# Changing an antibody Fv against a DUF6504 domain-containing protein from Chloroflexota

Target sequence: MTRLLQPAERITVDLEDGAPVRFVWRGRDHRVLYLVNRWRADAEWWRVRQWREHYKLITDSGLLLVIYYDLSREAWYVQQVYD

Starting Fv, with heavy chain (HC) and light chain (LC) each numbered sequentially: VH: EVQLVESGGGLVQPGGSLRLSCAASGFTISDYEMHWVRQAPGKGLEWVAYINTEGGSTSYADSVKGRFTISADTSKNTAYLQMNSLRAEDTAVYYCARLRVTAIPLLGDDGDYWGQGTLVTVSS VL: DIQMTQSPSSLSASVGDRVTITCRASQSRFSYRAWYQQKPGKAPKLLIYSAKRLASGVPSRFSGSRSGTDFTLTISSLQPEDFATYYCQQSYFGLLITFGQGTKVEIK

The predicted pose of the binder on its target:
């Protein structure tokens, strides 16, 4: 039912007012309809630091998924897909 | 008829502790982010903390990190703010709120709701 | 480092006046923007979210706009119930919620 992507797949995200509203994933365009949840994750500073803002989203293409922004890499990724 | 009702405020000495409660009705707190916002007498609003129970996500303002802990009991539909090592500058009215802080529509009701506030006074 | 400067800190106005309140952020990337109204002894009330969208039940005399790092609240024709303190608010990456210091709108 849930697929965690390993590695997480980099995507291009369009922002409006600081929020992800559209992204391209695996050659397909997805418009964000709803935010289900969001959360922040980080790791301890004495290890590889990872600062991630996660968004659980519903799209017009019928996806329920988690994307995140990695602050250290300044890039967006798809982490998890629900089916 | 969303309602948020804060309780647990009062007078406390510096270095003391208090626990604030935010009883929610008209919605399920596990479906939303819950926030605490405070306002010192005659001053502006200061965001304090948030919790989302999915994934156990919390975040705190720098001014309270290490001293305050936000939590929730979903069986009681109640959020909490545990305040330790209180200082005079923590004196404020504390509001719990269900804030709209992103442009993305939330699934379901995405309204902005605040409680009445509870006063915390830190004074010797 | 995210900072907000709200101006003016207070103003006096008459019923019917056009009132403009401005917030300036030091950084604009990934910033959500909102405006709140607060009356003495009451919790804040959301007026404008996402820079220019009216919250439910808010009269159309309220409007918001954004130009770069500046965003404004305008009351086109001030009413007696609009005498209050107004706060701008932003968030960064959906976190780092910051309020402006407030603008008190007083009867002239």
């Amino acid at each position: 039912m849930t697929r965690l992507l390993q590695p997480a797949e980099r995507i291009t995200v369009d922002l409006e007012d600081g929020a992800p509203v559209r992204f391209v994933w695996r050659g397909r365009d997805h418009r964000v309809l709803y935010l289900v949840n969001r959360w922040r994750a980080d790791a301890e500073w004495w290890r590889v630091r990872q600062w991630r803002e996660h968004y659980k989203l519903i799209t017009d293409s019928g996806l329920l998924l988690v994307i995140y922004y990695d602050l250290s890499r300044e890039a967006w990724y798809v982490q998890q897909v629900y089916d | 008829e969303v309602q948020l009702v804060e309780s647990g405020g009062g007078l406390v000495q510096p270095g003391g502790s208090l626990r604030l409660s935010c009883a929610a009705s008209g919605f399920t707190i596990s479906d939303y982010e819950m926030h605490w916002v405070r306002q010192a007498p005659g001053k502006g609003l200061e965001w304090v903390a948030y919790i989302n129970t999915e994934g156990g996500s919390t975040s705190y303002a720098d001014s309270v990190k290490g001293r305050f802990t936000i939590s929730a009991d979903t069986s009681k539909n109640t959020a909490y703010l545990q305040m330790n090592s209180l200082r005079a500058e923590d004196t404020a009215v504390y509001y719990c709120a269900r804030l709209r802080v992103t442009a993305i529509p939330l699934l379901g009701d995405d309204g902005d709701y605040w409680g009445q506030g509870t006063l915390v006074t830190v004074s010797s | 480092d995210i900072q907000m400067t709200q101006s003016p800190s207070s103003l006096s106005a008459s019923v019917g006046d056009r009132v403009t309140i401005t917030c300036r952020a030091s950084q604009s990337r990934f910033s959500y923007r909102a405006w709140y109204q607060q009356k003495p002894g009451k919790a804040p009330k959301l007026l404008i979210y996402s820079a220019k969208r009216l919250a439910s039940g808010v009269p159309s005399r309220f409007s918001g706009s954004r130009s770069g790092t500046d965003f404004t609240l305008t009351i086109s024709s001030l009413q007696p119930e609009d005498f209050a303190t107004y706060y701008c608010q932003q968030s960064y990456f959906g976190l780092l919620i910051t309020f402006g210091q407030g603008t008190k709108v007083e009867i002239k």

All structures and shifts in binding described here are computed predictions, not measurements.

## 1. If I introduce HC N52→D and LC F30→H, does predicted binding go down?

No, it goes up. In CDR-H2, HC N52 hydrogen-bonds to target N37, whereas aspartate only grazes target N37, R38 and W39. In CDR-L1, histidine rests against target L15 as phenylalanine does. These contacts do not explain the gain. Both changes carry forward.

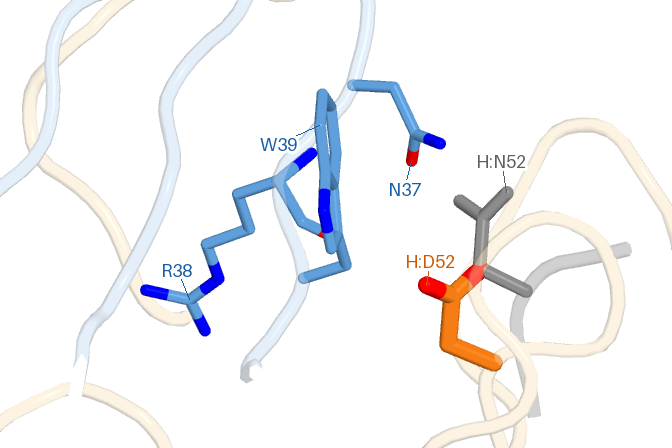
HC N52→D near target N37, R38 and W39, with the old side chain gray, the new one orange and target residues blue. Throughout, dashed lines are the polar contacts of just the one model drawn; only those that persist from model to model count as bonds in the text.

## 2. Can I order HC T58→M with LC R33→P without worrying about losing predicted binding?

No, binding likely drops sharply. HC position 58 in CDR-H2 loses its backbone hydrogen bond to target R40, and LC position 33 in CDR-L1 loses its faint contact with target D17. New contacts from HC E33 and D52 do not compensate. Proline may distort CDR-L1, though either change could be responsible. Neither is kept.

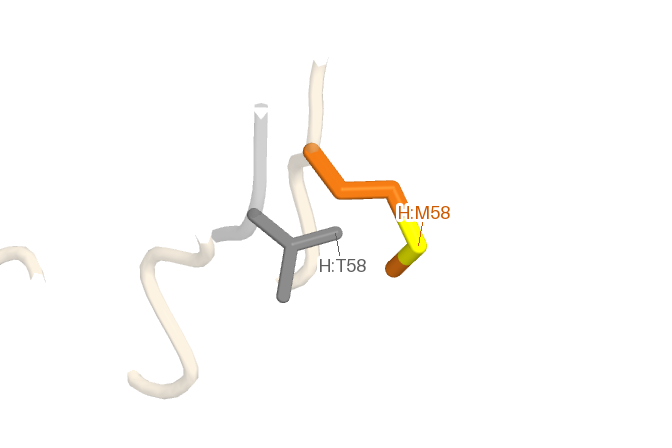
HC T58→M, with no target residue close enough to be drawn.

## 3. Would the HC D52→N, HC V101→L mutant bind more weakly or strongly than the best design so far?

More strongly, the prediction says. Restoring asparagine recovers the hydrogen bond to target N37 and adds one to the backbone of target R38, plausibly because an amide can donate as well as accept. In CDR-H3, HC position 101 goes from brushing target R38 to bonding with it through the binder's backbone. Both changes are kept, with their shares of the gain unknown.

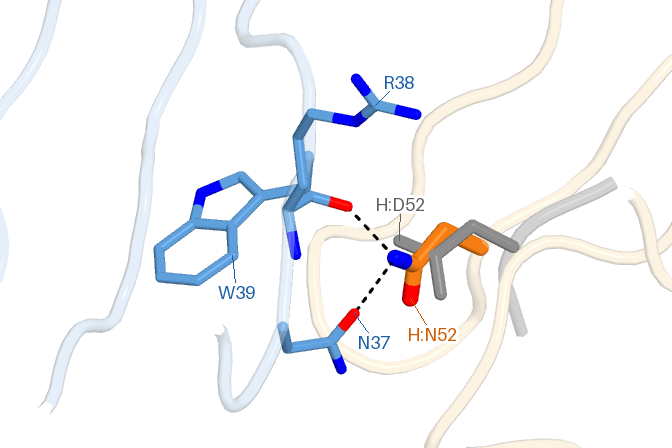
HC D52→N beside target N37, R38 and W39.

## 4. If I introduce LC L95→Y, does predicted binding go down?

No, it holds steady. Leucine and tyrosine at this CDR-L3 position both lie against target R40, so the ring seems to offer nothing extra. Leucine stays.

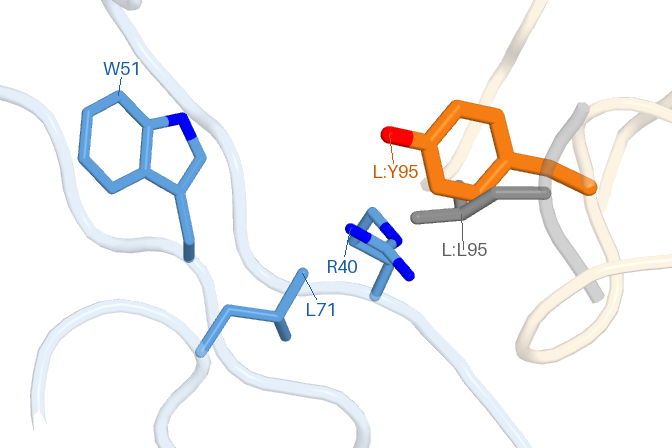
LC L95→Y with target R40, W51 and L71.

## 5. Can I order HC E54→D with HC I104→Y and expect to retain binding?

No, predicted binding falls steeply, and the mutant cannot be placed reliably on the target. HC E54 in CDR-H2 normally hydrogen-bonds to target N37 and forms a salt bridge with target K56. HC I104 in CDR-H3 nestles among target A19, P20, V32, Y34 and L35. Aspartate may be too short, or tyrosine too bulky for that hydrophobic patch. Both changes are dropped.

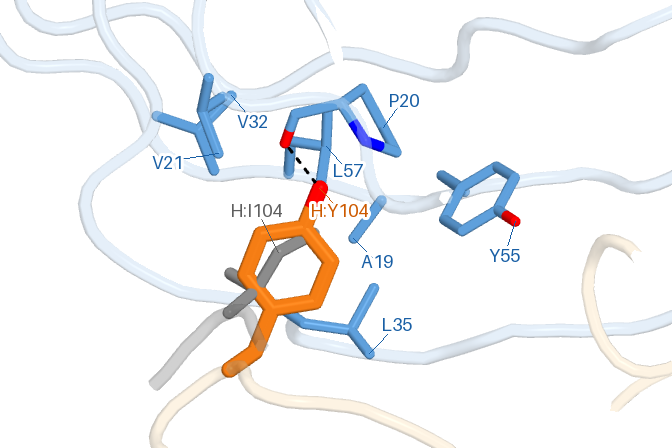
HC I104→Y among target A19, P20, V21, V32, L35, Y55 and L57.

## 6. Is the LC R29→F, LC Y32→N mutant predicted to bind more weakly or strongly than the best design so far?

More weakly, most likely. In CDR-L1, LC position 29 has no lasting target contact and LC position 32 only skims target D17, before and after. Elsewhere, HC T102 loses contact with target L35, and HC A103 with target E16, which suggests an indirect effect on CDR-H3. Neither change is kept.

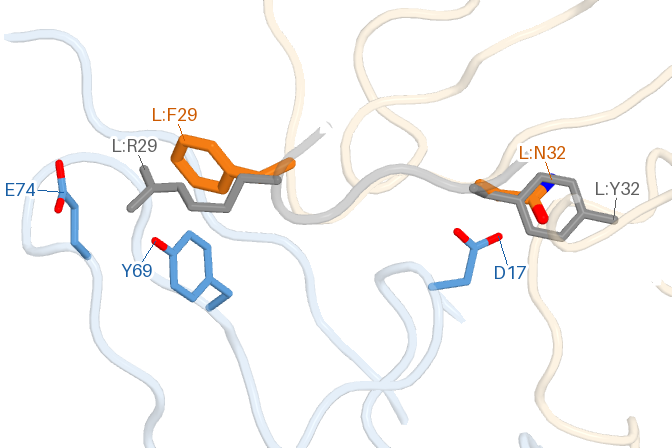
LC Y32→N and LC R29→F with target D17, Y69 and E74.

## 7. If I introduce HC S30→P and HC S57→Y, does predicted binding go down?

No, it stays about level. Proline in CDR-H1 gives up a backbone hydrogen bond to target N37. In CDR-H2, tyrosine covers target W39 as well as R40, which serine already touches. The loss and gain may cancel, and both serines remain.

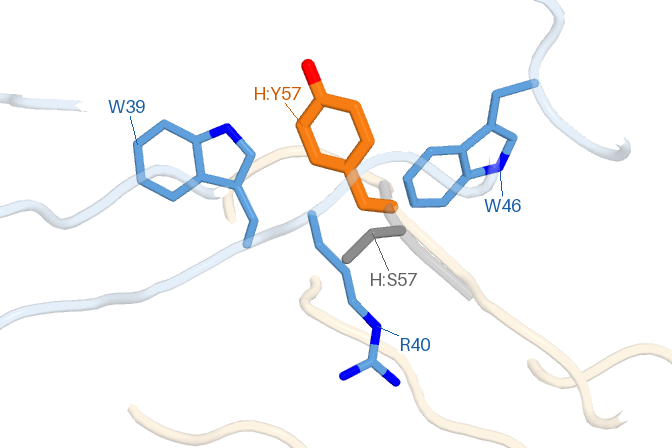
HC S57→Y near target W39, R40 and W46.

## 8. Can I order HC A103→P without worrying about losing predicted binding?

Yes, binding should hold steady. Proline preserves this CDR-H3 position's contact with target E16 and also reaches target A19. The loop appears to accommodate the ring without a clear benefit, so the change is not adopted here.

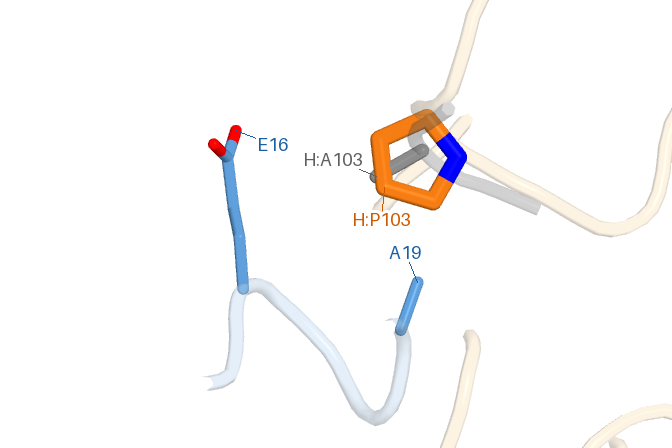
HC A103→P beside target E16 and A19.

## 9. Is the LC A51→T mutant predicted to bind more weakly or strongly than the best design so far?

More strongly, most likely. Alanine in CDR-L2 hardly reaches target D17, whereas threonine hydrogen-bonds to it through both backbone and side chain. A hydroxyl suits this exposed carboxylate, and the new bonds apparently outweigh the lost salt bridge from LC framework residue R66 to target D17. The change carries forward.

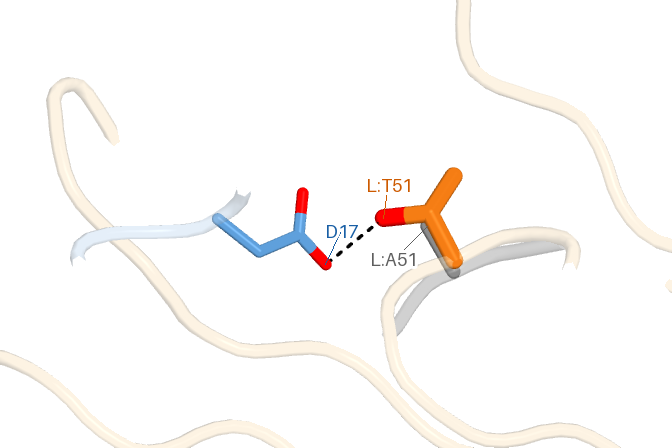
LC A51→T next to target D17.

## 10. If I introduce HC N52→T and LC L95→V, does predicted binding go down?

No, it barely moves. Threonine forfeits asparagine's hydrogen bonds to target N37 and R38, and the shorter valine pulls back from target R40. HC T58 gains a backbone hydrogen bond to target R40, perhaps offsetting those losses. Neither change is adopted.

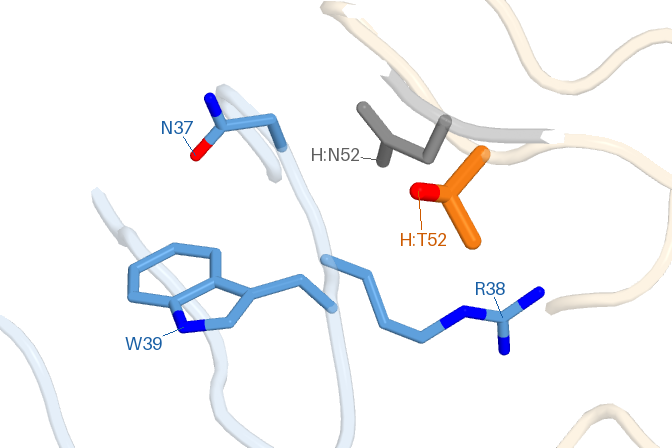
HC N52→T near target N37, R38 and W39.

## 11. Can I order HC G55→S with LC Y32→F and expect to retain binding?

Yes, predicted binding is about the same. Serine in CDR-H2 settles against target W39, which glycine scarcely touches, while HC E54 loses some contact with target N37. Phenylalanine skims target D17 as tyrosine does, suggesting the hydroxyl matters little. The best design so far stands.

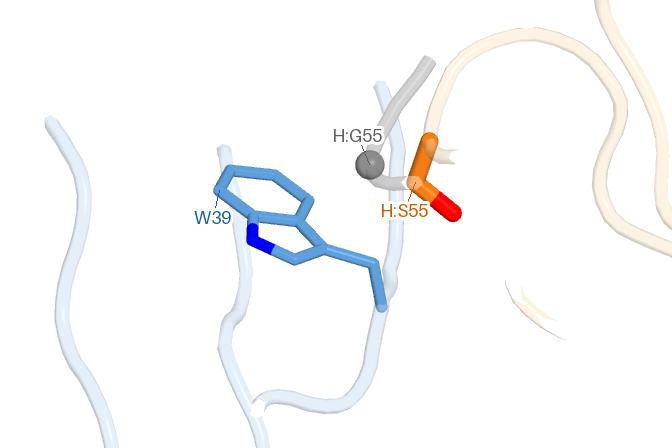
HC G55→S beside target W39.

## 12. Is the HC S57→N, HC S59→G mutant predicted to bind more weakly or strongly than the best design so far?

Probably neither. Asparagine retains serine's hydrogen bond to the backbone of target R40 and adds contact with target W39 and R40. HC position 59, also in CDR-H2, has no stable target contact either way. Extra bulk at HC position 57 again brings no evident gain, and the serines stay.

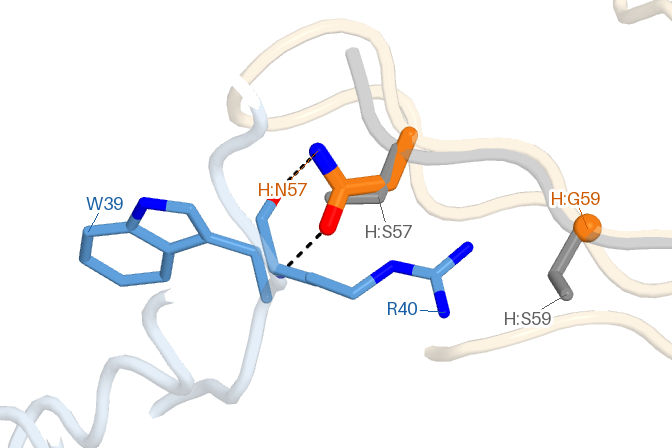
HC S57→N and HC S59→G near target W39 and R40.

## 13. If I introduce HC P105→V and LC T51→D, does predicted binding go down?

Yes, by a lot. Valine in CDR-H3 retains proline's contact with target Y34 and its backbone hydrogen bond to target L35. Aspartate, however, replaces threonine's hydrogen bonds with a negative charge beside target D17, and LC R33 loses its backbone bond to that residue. Repulsion is a plausible cause, although losing proline's rigidity could contribute. Both changes are dropped.

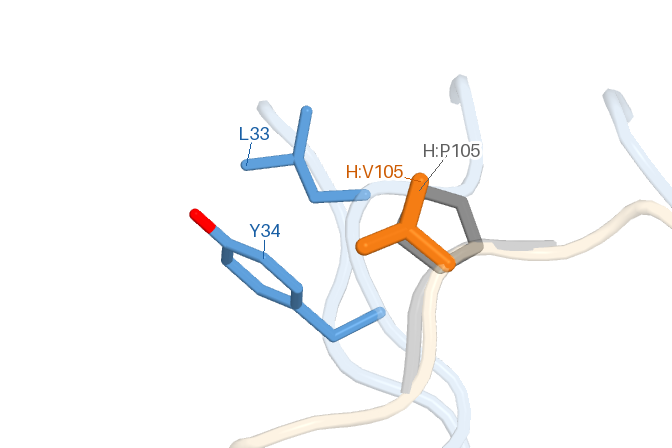
HC P105→V with target L33 and Y34.

## 14. Can I order HC L101→E with HC T102→M without worrying about losing predicted binding?

No, binding likely drops. Glutamate trades a backbone hydrogen bond to target R38 for a salt bridge. Methionine extends threonine's contact with target L35 to A19, R38 and Y55. Meanwhile HC I104 slips from target A19 and Y34, and HC N52 loses its bond to target N37. The new side chains may displace useful neighbours, and neither is kept.

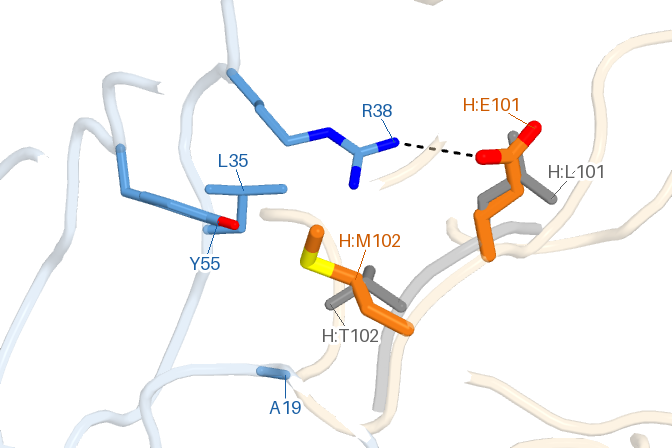
HC T102→M and HC L101→E among target A19, L35, R38 and Y55.

## 15. Is the HC G55→A, HC A103→P mutant predicted to bind more weakly or strongly than the best design so far?

More strongly, most likely. Alanine adds a methyl group against target W39, and proline again spans target E16 and A19. HC L107 gains contact with target V36 but loses its backbone bond to target L35. Both changes may stiffen their loops. Proline alone is neutral in mutant 8, so the gain could come from alanine, the pairing, or the presence of LC T51. Both carry forward.

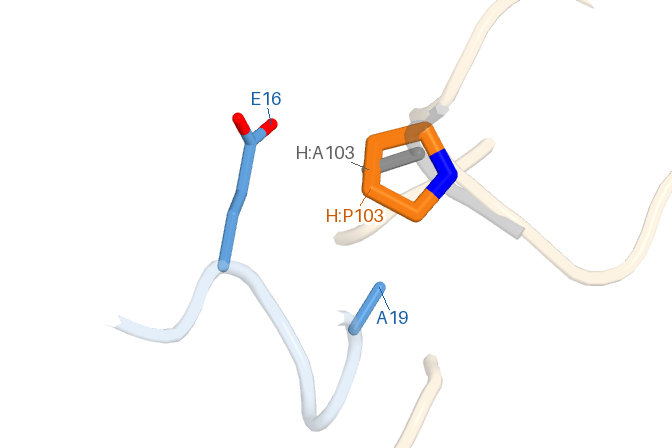
HC A103→P against target E16 and A19.

## 16. If I introduce HC P103→L and LC S50→V, does predicted binding go down?

Yes, it drops heavily. Leucine reaches beyond target E16 and A19 to V21, but lacks proline's rigidity. Valine in CDR-L2 removes serine's hydrogen bond to target E16 and presses a nonpolar group against target D17. LC R33 loses its salt bridge and backbone bond to target D17, although LC R66 regains a salt bridge there. Disrupting this polar network may be the main cost. Neither change is kept.

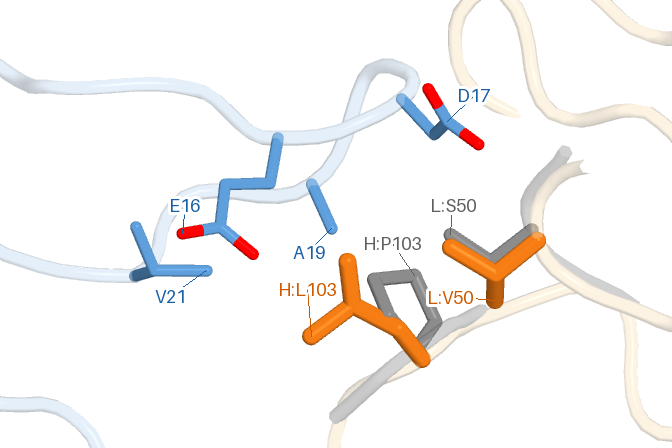
HC P103→L and LC S50→V with target E16, D17, A19 and V21.

## 17. Can I order HC P105→I with HC L107→I and expect to retain binding?

No, predicted binding declines. HC I105 keeps proline's contacts with target Y34 and L35. HC I107 still touches target Y34 and V36 and recovers a backbone bond to target L35, but no longer reaches target I58. Shorter reach or a looser CDR-H3 could explain the loss. Both changes are dropped.

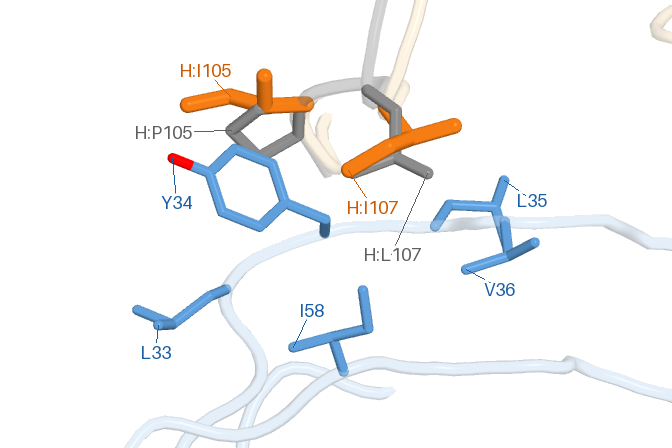
HC L107→I and HC P105→I along target L33, Y34, L35, V36 and I58.

## What does this target want from a binder?

Mutant 15 is the best overall, with a confidently modelled interface and predicted binding far better than the start. It carries HC G55→A, V101→L and A103→P, plus LC F30→H and A51→T.

Final sequence: VH: EVQLVESGGGLVQPGGSLRLSCAASGFTISDYEMHWVRQAPGKGLEWVAYINTEAGSTSYADSVKGRFTISADTSKNTAYLQMNSLRAEDTAVYYCARLRLTPIPLLGDDGDYWGQGTLVTVSS VL: DIQMTQSPSSLSASVGDRVTITCRASQSRHSYRAWYQQKPGKAPKLLIYSTKRLASGVPSRFSGSRSGTDFTLTISSLQPEDFATYYCQQSYFGLLITFGQGTKVEIK

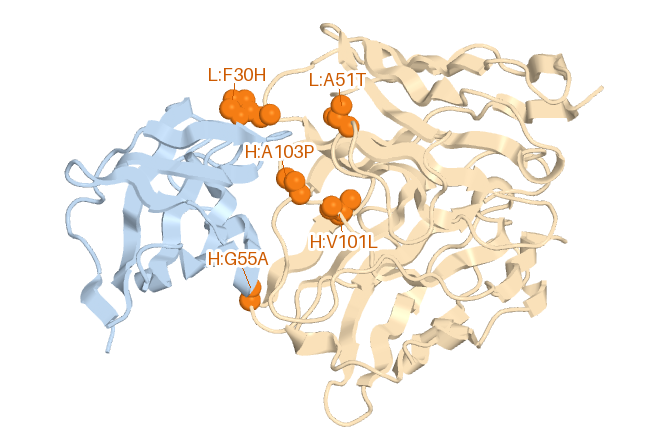
The whole final complex, with the target pale blue, the binder pale orange and side chains that differ from the start as orange spheres.

The predictions favor a hydrophobic CDR-H3 along the target's strands. HC P103 and I104 cover the patch around target A19, while HC P105, L106 and L107 lie along target Y34 to V36, with HC P105 pairing backbone to backbone with target L35.

Around target N37 to R40, the favored design offers an acid at HC E33, hydrogen bonds from HC N52, S57 and the L101 backbone, and a small methyl group at HC A55. HC positions 52 and 57 and LC position 95 appear to tolerate alternatives.

The target's acidic E16 and D17 suit hydroxyls at LC S50 and T51 and positive charges at LC R33 and R53, with LC T51 the only improvement isolated by a single change. Nearby, the rings of LC H30 and F93 meet target Y69.

The predictions argue against an acid at LC position 51, a nonpolar group at LC position 50, proline at LC position 33, bulkier residues at HC positions 102 to 104, and replacing HC P105. Each of these warnings comes from paired changes, so the individual blame remains an inference.